# Minibinder mutations against a DNA polymerase beta domain protein

The target was the DNA polymerase beta domain protein region from the Bacteroidota/Chlorobiota group.

Target sequence: METTQNIANKLSKLKVRLKERYPISSMALFGSYARNEQTDTSDVDIMVEFDGKIGIRFIDLANEIEKALGLKVDLVSKKGIKEQYLNTILSDLIYV

Starting binder sequence: MIDELIKEVKEDKDLIEEARKQLLEILEELKKMGNKEEQIKYLKRIFRNFKLPRAIKRFYSKYQ

Backbone model:
């Protein structure tokens, strides 16, 4: 089980490298990792915004983050989150 | 079959429009790939990531 701070630090460093290849405008943790409620089987929930076209490379991005972290990752575009759900997680977001 | 998935995504009433648009873009690009094994690899990730229970369940039944 990774700590929330360790994952956030890894993502922050990884984001620098990823922005060279992907049109990422923001990246944030949410879910159990953001709330320090993760277990050994918890997915890392990551919200991302783009400032350019991503297309199928969204899948490549998700796989790359998962490989780098060594943990299961759920990658979600902010625009693809239901407004009601987004409002419930806003205070939990940890931007990296 | 990717065409069947595209049809189901277009008809899925639980997807908000922005999520539907994103997923359709991904599936259309995937359809253009010439390698079936590569397509299946991407689809497994799509199903996990987008949580499409009806379409995912039907597809996994066919392609496992």
């Amino acid at each position: 089980m990774e700590t929330t701070q360790n994952i956030a630090n890894k993502l922050s460093k990884l984001k620098v490298r990823l922005k060279e290849r992907y049109p990422i405008s923001s990246m944030a943790l949410f879910g159990s990792y953001a709330r320090n409620e993760q277990t050994d089987t918890s997915d890392v929930d990551i919200m991302v915004e783009f400032d350019g076209k991503i297309g199928i490379r969204f899948i490549d991005l998700a796989n790359e983050i998962e490989k780098a972290l060594g943990l299961k990752v759920d990658l979600v575009s902010k625009k693809g989150i239901k407004e009601q759900y987004l409002n419930t997680i806003l205070s939990d977001l940890i931007y990296v | 079959m990717i065409d069947e998935l595209i049809k189901e995504v277009k008809e899925d009433k639980d997807l908000i429009e922005e999520a539907r648009k994103q997923l359709l873009e991904i599936l259309e690009e995937l359809k253009k790939m010439g390698n079936k094994e590569e397509q299946i690899k991407y689809l497994k990730r799509i199903f996990r990531n987008f949580k499409l229970p009806r379409a995912i369940k039907r597809f996994y039944s066919k392609y496992q």

Every structure and binding outcome described here was predicted computationally, and none was measured.

## Binder helix 3 and the loops at the rim

In the Leu30Ile/Tyr42Phe/Phe50Leu mutant, predicted recognition of the target was far poorer than in the starting design, which stayed the running best. Originally, binder Leu30 lay against target Ile56 and binder Phe50 against target Phe58. Binder Tyr42 covered target Ile56, Ile59 and Asp60, hydrogen-bonding to the aspartate. The mutant could not be placed reliably on the target. Phenylalanine lacks tyrosine's hydroxyl, but the other two mutations may also have mattered.

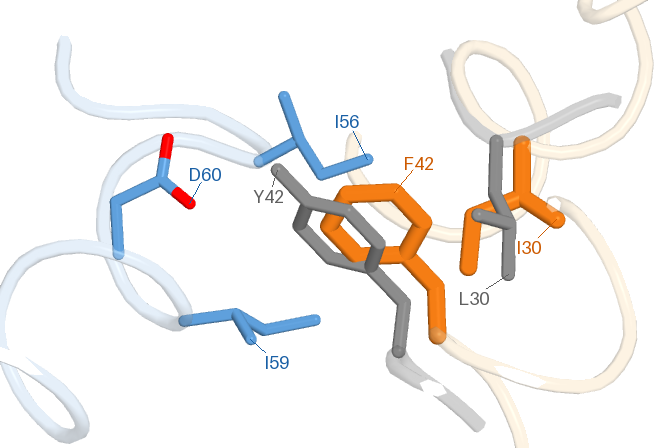
Binder Tyr42Phe and Leu30Ile, with old side chains in gray, new ones in orange, and target Ile56, Ile59 and Asp60 in blue. In every panel, a dashed line is a polar contact in that particular model; only those that persist from model to model count as bonds in the text.

The computed result for Tyr42Lys/Asn49Ser was weaker binding. Binder Lys42 formed a salt bridge with target Asp60 and still touched Ile59, but no longer Ile56. Binder Ser49 kept the asparagine's hydrogen bond to the target Leu75 backbone and met target Phe58, which binder Phe50 stopped touching. Even with a new salt bridge from binder Arg48 to target Asp43, charge pairing apparently did not repay the lost packing.

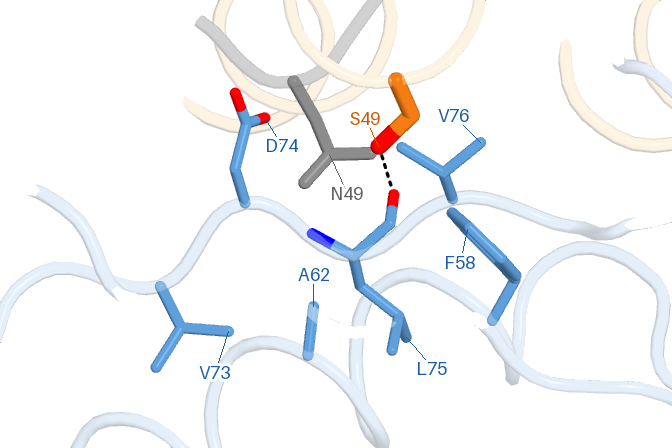
Binder Asn49Ser beside target Phe58, Ala62 and Val73 to Val76.

For Ile16Thr/Tyr42Arg/Lys51Arg, the prediction was greatly reduced binding. In the running best, binder Ile16 rested on target Gly80 and Lys82, and binder Lys51 paired with target Asp74. No dependable complex emerged for the mutant. It kept the charge at position 51 but made two packing positions more polar, which may have made them harder to bury.

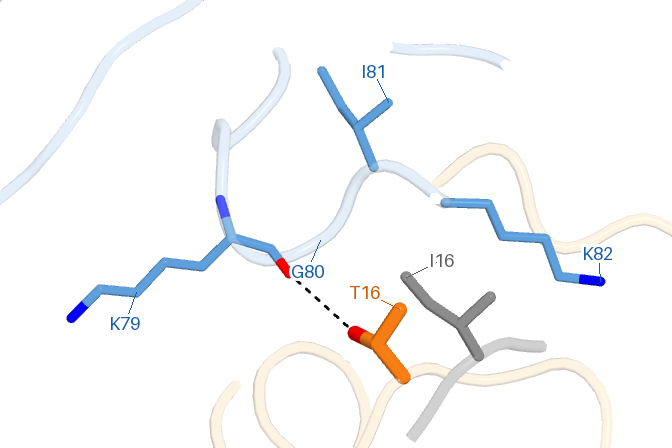
Binder Ile16Thr beside target Lys79, Gly80, Ile81 and Lys82.

There was reason to expect that Gln22Met/Arg45Phe made binding weaker. Binder Gln22 had hydrogen-bonded to target Ser77. Binder Arg45 had stretched across target Ile59, Ala62 and Asn63, with a salt bridge to Glu66 and a hydrogen bond to the Val73 backbone. Neither new side chain was suited to those polar roles, although the mutant's placement was too uncertain to show what they did instead.

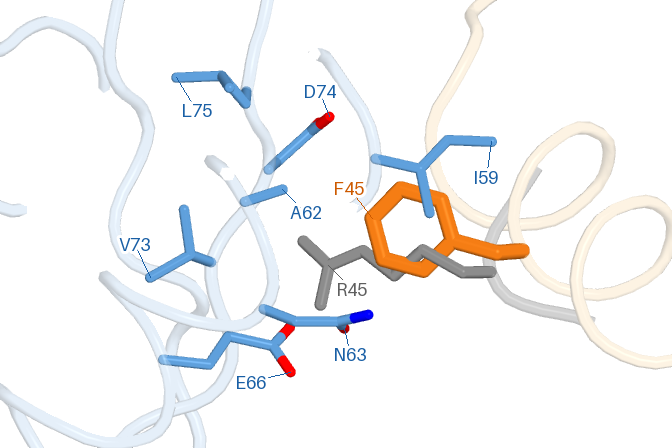
Binder Arg45Phe with target Ile59, Ala62, Asn63, Glu66 and Val73 to Leu75.

## The target's Ile56, Phe58 and Ile59 patch and its edges

In the Ile26Met/Ile46Thr mutant, modelled recognition was much poorer. Binder Ile26 had contacted target Ile56, Phe58 and Ile59 from helix 2, while binder Ile46 met target Ile59 from helix 3. The mutant had no trustworthy bound structure. A flexible methionine and a smaller, polar threonine plausibly fitted this hydrophobic patch less well than the isoleucines.

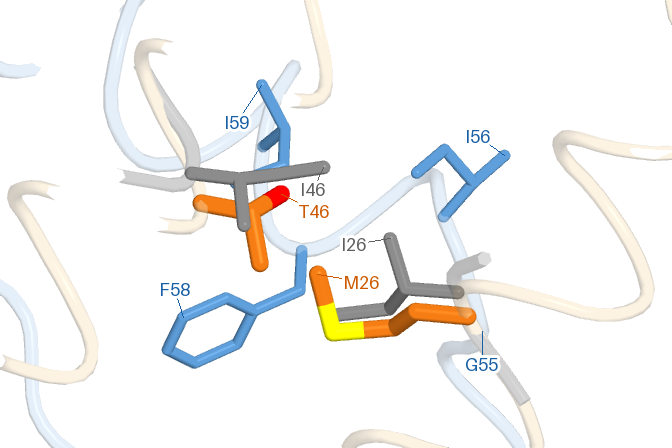
Binder Ile26Met and Ile46Thr with target Gly55, Ile56, Phe58 and Ile59.

Computation for Ile16Leu/Glu25Met/Tyr42Ile gave far weaker binding. Binder Glu25 had only grazed target Gly55, whereas binder Ile16 and Tyr42 had packed against the target. The new contacts could not be established. All the replacements were hydrophobic, which suggested that greasiness alone was insufficient: isoleucine at 42, for instance, offered neither a broad ring nor a hydrogen-bond donor for target Asp60.

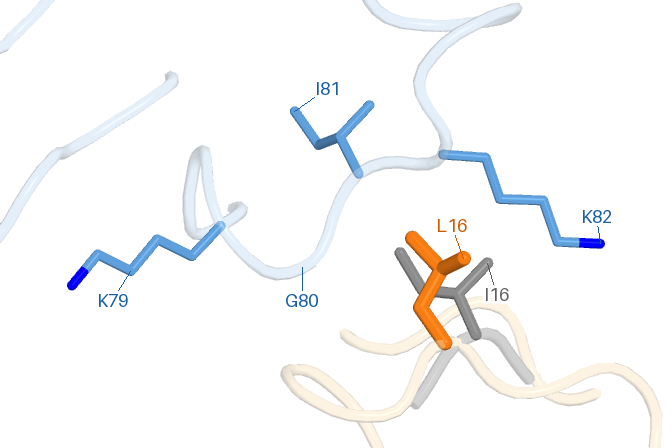
Binder Ile16Leu next to target Lys79 through Lys82.

The predicted call on Glu18Phe/Glu29Arg/Ile46Val was a large reduction in binding. Binder Glu18 had leaned on target Lys79. Binder Glu29 had lain over target Gly55 and Ile56, hydrogen-bonding to the Ile56 backbone. A carboxylate can accept a bond from a backbone amide, which an arginine side chain cannot, and valine at 46 offered less bulk toward target Ile59. Without a reliable complex, these remained possible causes only.

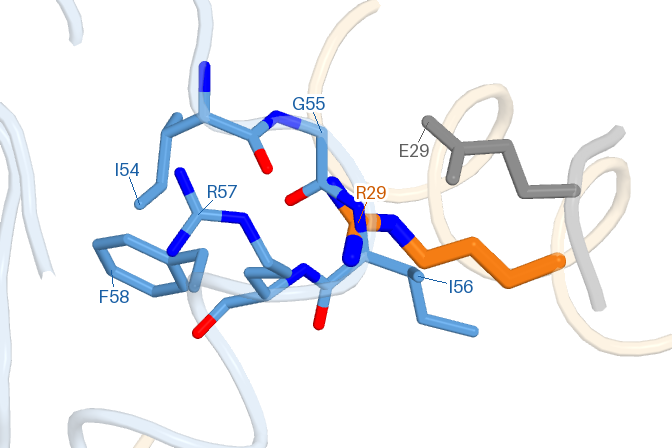
Binder Glu29Arg, with the mutant overlaid on the earlier design's pose, near target Ile54 through Phe58.

Glu18His/Met33Phe/Tyr42Phe was expected to make binding much weaker. Binder Met33 had only brushed target Ile56, and the mutant's position was too ill-defined to tell whether a ring there reached further. The mutant also gave up the negative charge beside target Lys79 and the hydroxyl near target Asp60, either of which could have contributed.

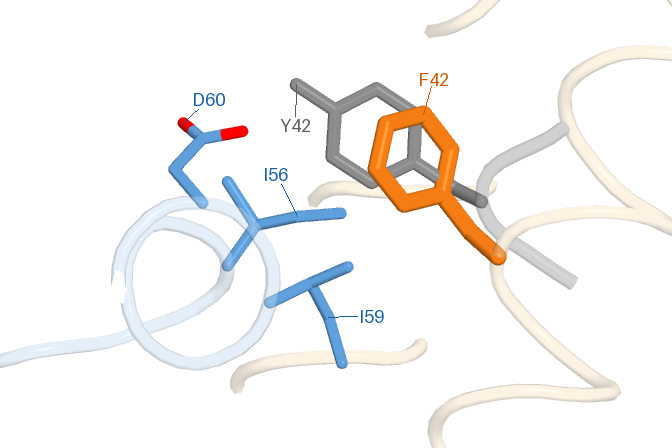
Binder Tyr42Phe with target Ile56, Ile59 and Asp60.

In the Ile16Asp/Ala19Trp/Ile26Gln mutant, predicted recognition was far poorer. Binder Ala19 had sat against target Gly80, where tryptophan may have been too bulky. The other mutations replaced packing isoleucines with charged or polar groups, which are costly to remove from water. No convincing bound arrangement was available to separate these effects.

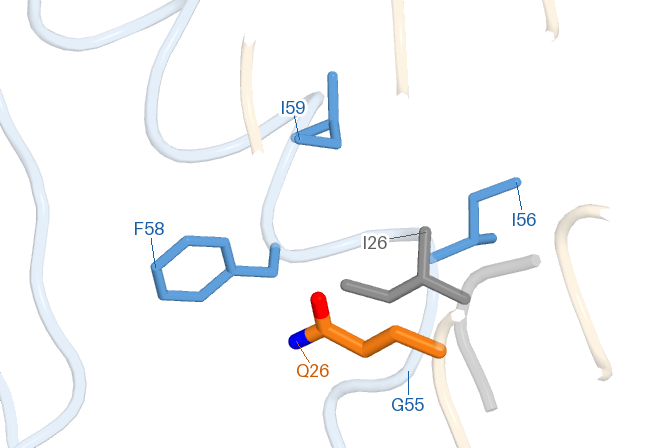
Binder Ile26Gln with target Gly55, Ile56, Phe58 and Ile59.

The computed outcome for Glu18Gln/Glu25Gln/Tyr42Ala was much weaker binding. The glutamines preserved size while removing charge near target Lys79 and Gly55, and alanine removed the ring that had covered target Ile56 and Ile59. Losing the ring seemed the likeliest cause, but it was not tested alone and the mutant did not dock reliably. The starting design remained the running best.

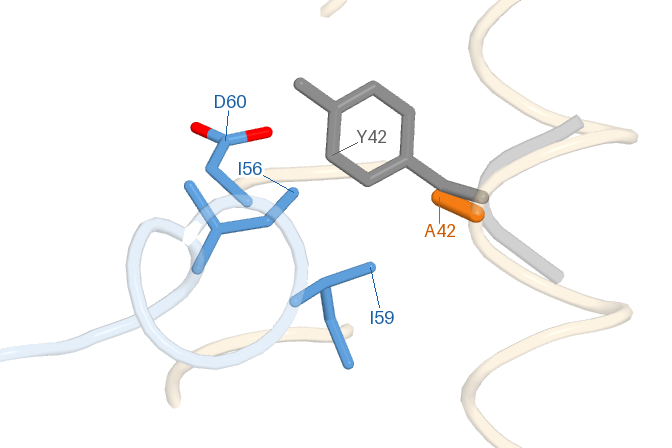
Binder Tyr42Ala, with the mutant superimposed on the earlier design's pose, beside target Ile56, Ile59 and Asp60.

## Binder helix 3 along the target's helix and strand

For Ala19Gln/Arg45Asn/Asn49Ile, the prediction was enhanced binding, and this mutant became the running best. Binder Ile49 gave up the hydrogen bond to the target Leu75 backbone and instead packed against target Phe58, Ile59 and Ala62. Binder Asn45 kept only the arginine's contact with target Ile59, while binder Gln19 stayed against target Gly80 and added a hydrogen bond to its backbone.

Elsewhere, binder Arg48 gained a hydrogen bond to target Asn63, binder Gln22 lost its bond to target Ser77, and binder Ile26 drew away from target Phe58. Hydrophobic burial at position 49 may have outweighed the losses, although no mutation could be credited individually.

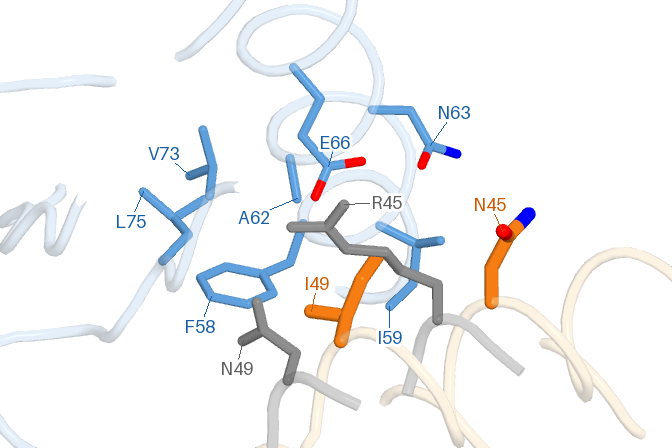
Binder Asn49Ile and Arg45Asn with target Phe58, Ile59, Ala62, Asn63, Glu66, Val73 and Leu75.

There were grounds to expect that Asp14Val/Arg48Met/Lys51Ile made binding far weaker than in the new running best. Binder Arg48 had bonded to target Asn63 and formed a salt bridge with Glu66, and binder Lys51 by then paired with target Asp43. Binder Asp14 had no consistent partner. The mutant's binding mode was unresolved, but its nonpolar side chains could not form salt bridges, suggesting that these acidic target residues needed their positive partners.

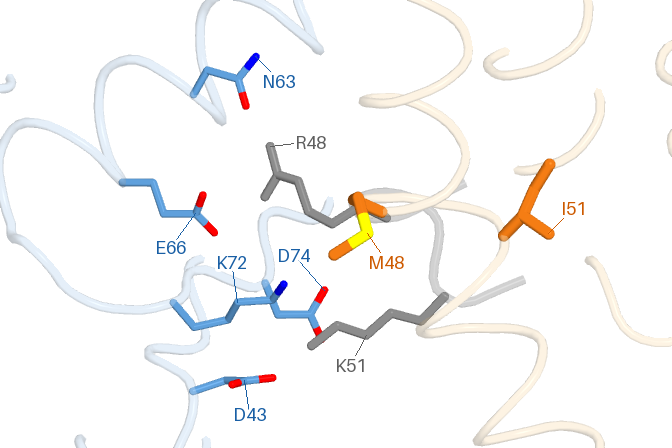
Binder Arg48Met and Lys51Ile with target Asp43, Asn63, Glu66, Lys72 and Asp74.

## Binder helix 2 and the target surface around Phe58

In the Ile26Tyr/Glu29Arg/Phe50Leu mutant, modelled recognition was much poorer. In the running best, binder Ile26 touched target Ile56, binder Glu29 bonded to that residue's backbone, and binder Phe50 lay on target Phe58 and Ile59. The mutant yielded no credible complex. Crowding at 26, charge reversal at 29 and loss of the ring at 50 were all plausible explanations.

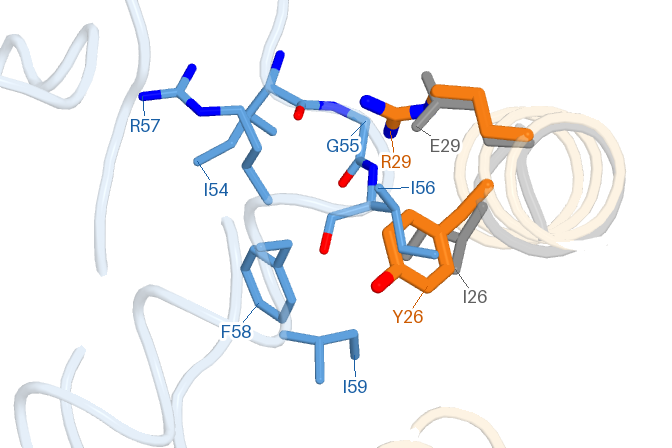
Binder Ile26Tyr and Glu29Arg, with the mutant laid over the earlier design's pose, near target Ile54 through Ile59.

Computation for Met33Lys/Pro53Val gave tighter binding, and both mutations were carried forward. Binder Lys33 only skimmed target Ile56, as methionine had, and neither proline nor valine at 53 made lasting contact. Binder Ile26 regained target Phe58, while binder Gln19 lost its packing and hydrogen bond with target Gly80. These contacts did not clearly explain the gain, which may have come indirectly through the binder's loops.

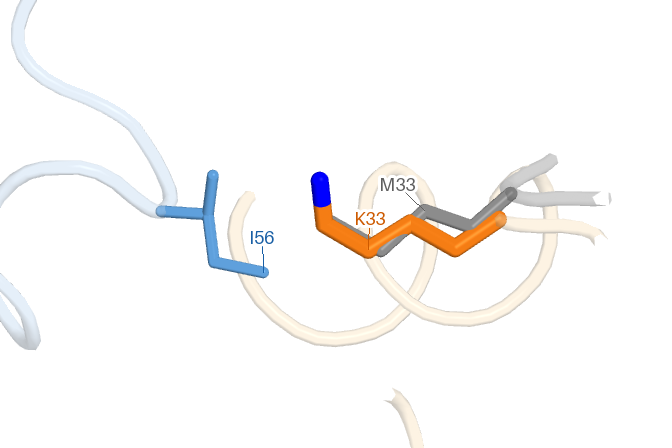
Binder Met33Lys near target Ile56.

The predicted call on Gln22Met/Ile26His was sharply reduced binding. Binder Gln22 had made only glancing contact with target Phe58 and Ser77, whereas binder Ile26 spanned target Ile56, Phe58 and Ile59. The mutant could not be positioned with any certainty. A polar histidine ring probably suited the patch poorly, though a cost from methionine could not be excluded.

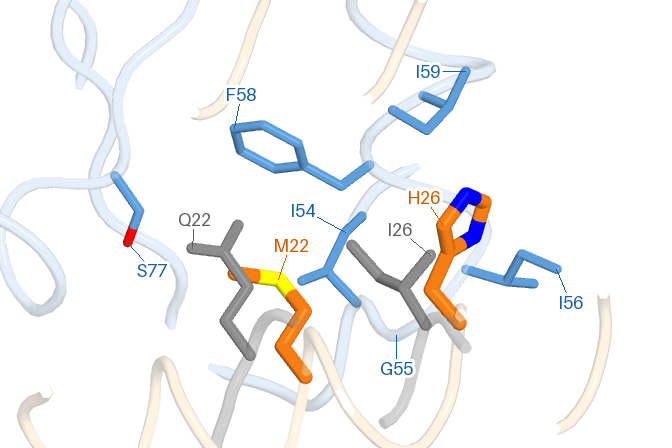
Binder Ile26His and Gln22Met with target Ile54 to Ile56, Phe58, Ile59 and Ser77.

There was reason to expect that Gln22Leu/Leu23Ile/Ala55Ser made binding stronger, and these mutations were kept. Binder Leu22 packed against target Phe58, which glutamine had scarcely reached. Binder positions 23 and 55 had no regular target contact before or after. Packing also reappeared between binder Gln19 and target Gly80, and between binder Ile49 and target Phe58. Fuller enclosure of that aromatic ring was a plausible reason, but leucine was not tested alone, and both mutants with hydrophobic methionine at 22 had fared worse.

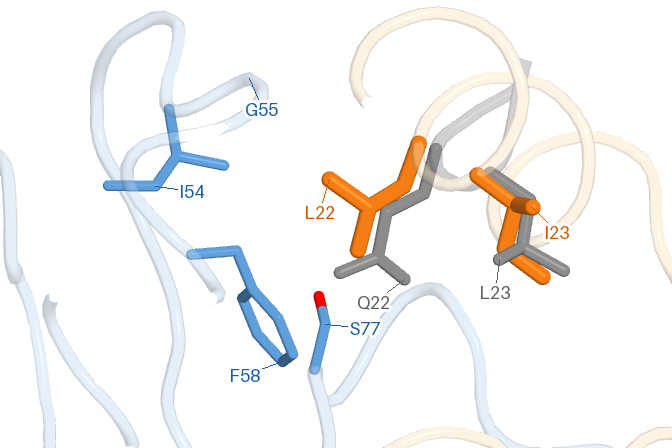
Binder Gln22Leu and Leu23Ile with target Ile54, Gly55, Phe58 and Ser77.

## The whole interface

That mutant was the best design overall, with a confidently modelled interface and far better predicted binding than the start. It carried Ala19Gln, Gln22Leu, Leu23Ile, Met33Lys, Arg45Asn, Asn49Ile, Pro53Val and Ala55Ser.

Final binder sequence: MIDELIKEVKEDKDLIEEQRKLILEILEELKKKGNKEEQIKYLKNIFRIFKLVRSIKRFYSKYQ

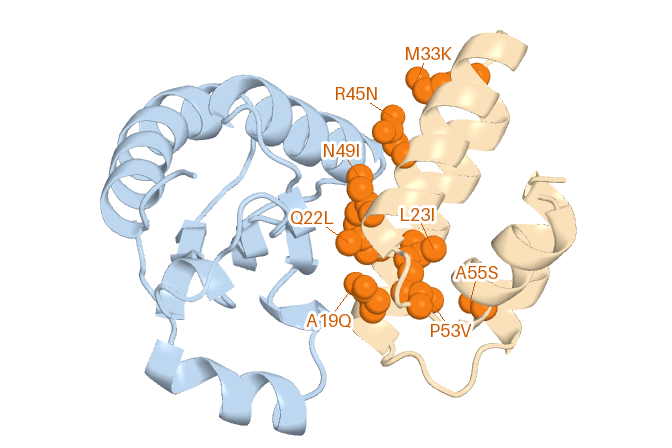
The final complex, with the target in pale blue, the binder in pale orange and side chains that differ from the start as orange spheres.

The predictions favored a binder that covered target Ile56, Phe58 and Ile59 with hydrophobic side chains: aliphatic Leu22, Ile26, Leu30, Ile46 and Ile49, and aromatic Tyr42 and Phe50. Position 45 did not require arginine in this setting, as asparagine still contacted target Ile59.

Around that core, they favored matched polar partners. Binder Tyr42 hydrogen-bonded to target Asp60, and binder Glu29 to the target Ile56 backbone. Positively charged binder Arg48 engaged target Asn63 and Glu66, and binder Lys51 paired with target Asp43. At the rim, binder Ile16, Glu18 and Gln19 lay along target Lys79 to Ile81, while binder Asp14 formed a salt bridge with target Lys82.

The predictions disfavored every mutant that replaced binder Ile16, Glu18, Ile26, Glu29, Tyr42, Ile46 or Phe50, even conservatively, as well as the one that removed the charges at 14, 48 and 51. Because mutations always came in groups, these were patterns and not verdicts on single residues. The changes to avoid appeared to be shrinking or reshaping the existing hydrophobic core, making it polar, and stripping away the hydrogen bonds and salt bridges around it without gaining packing in return.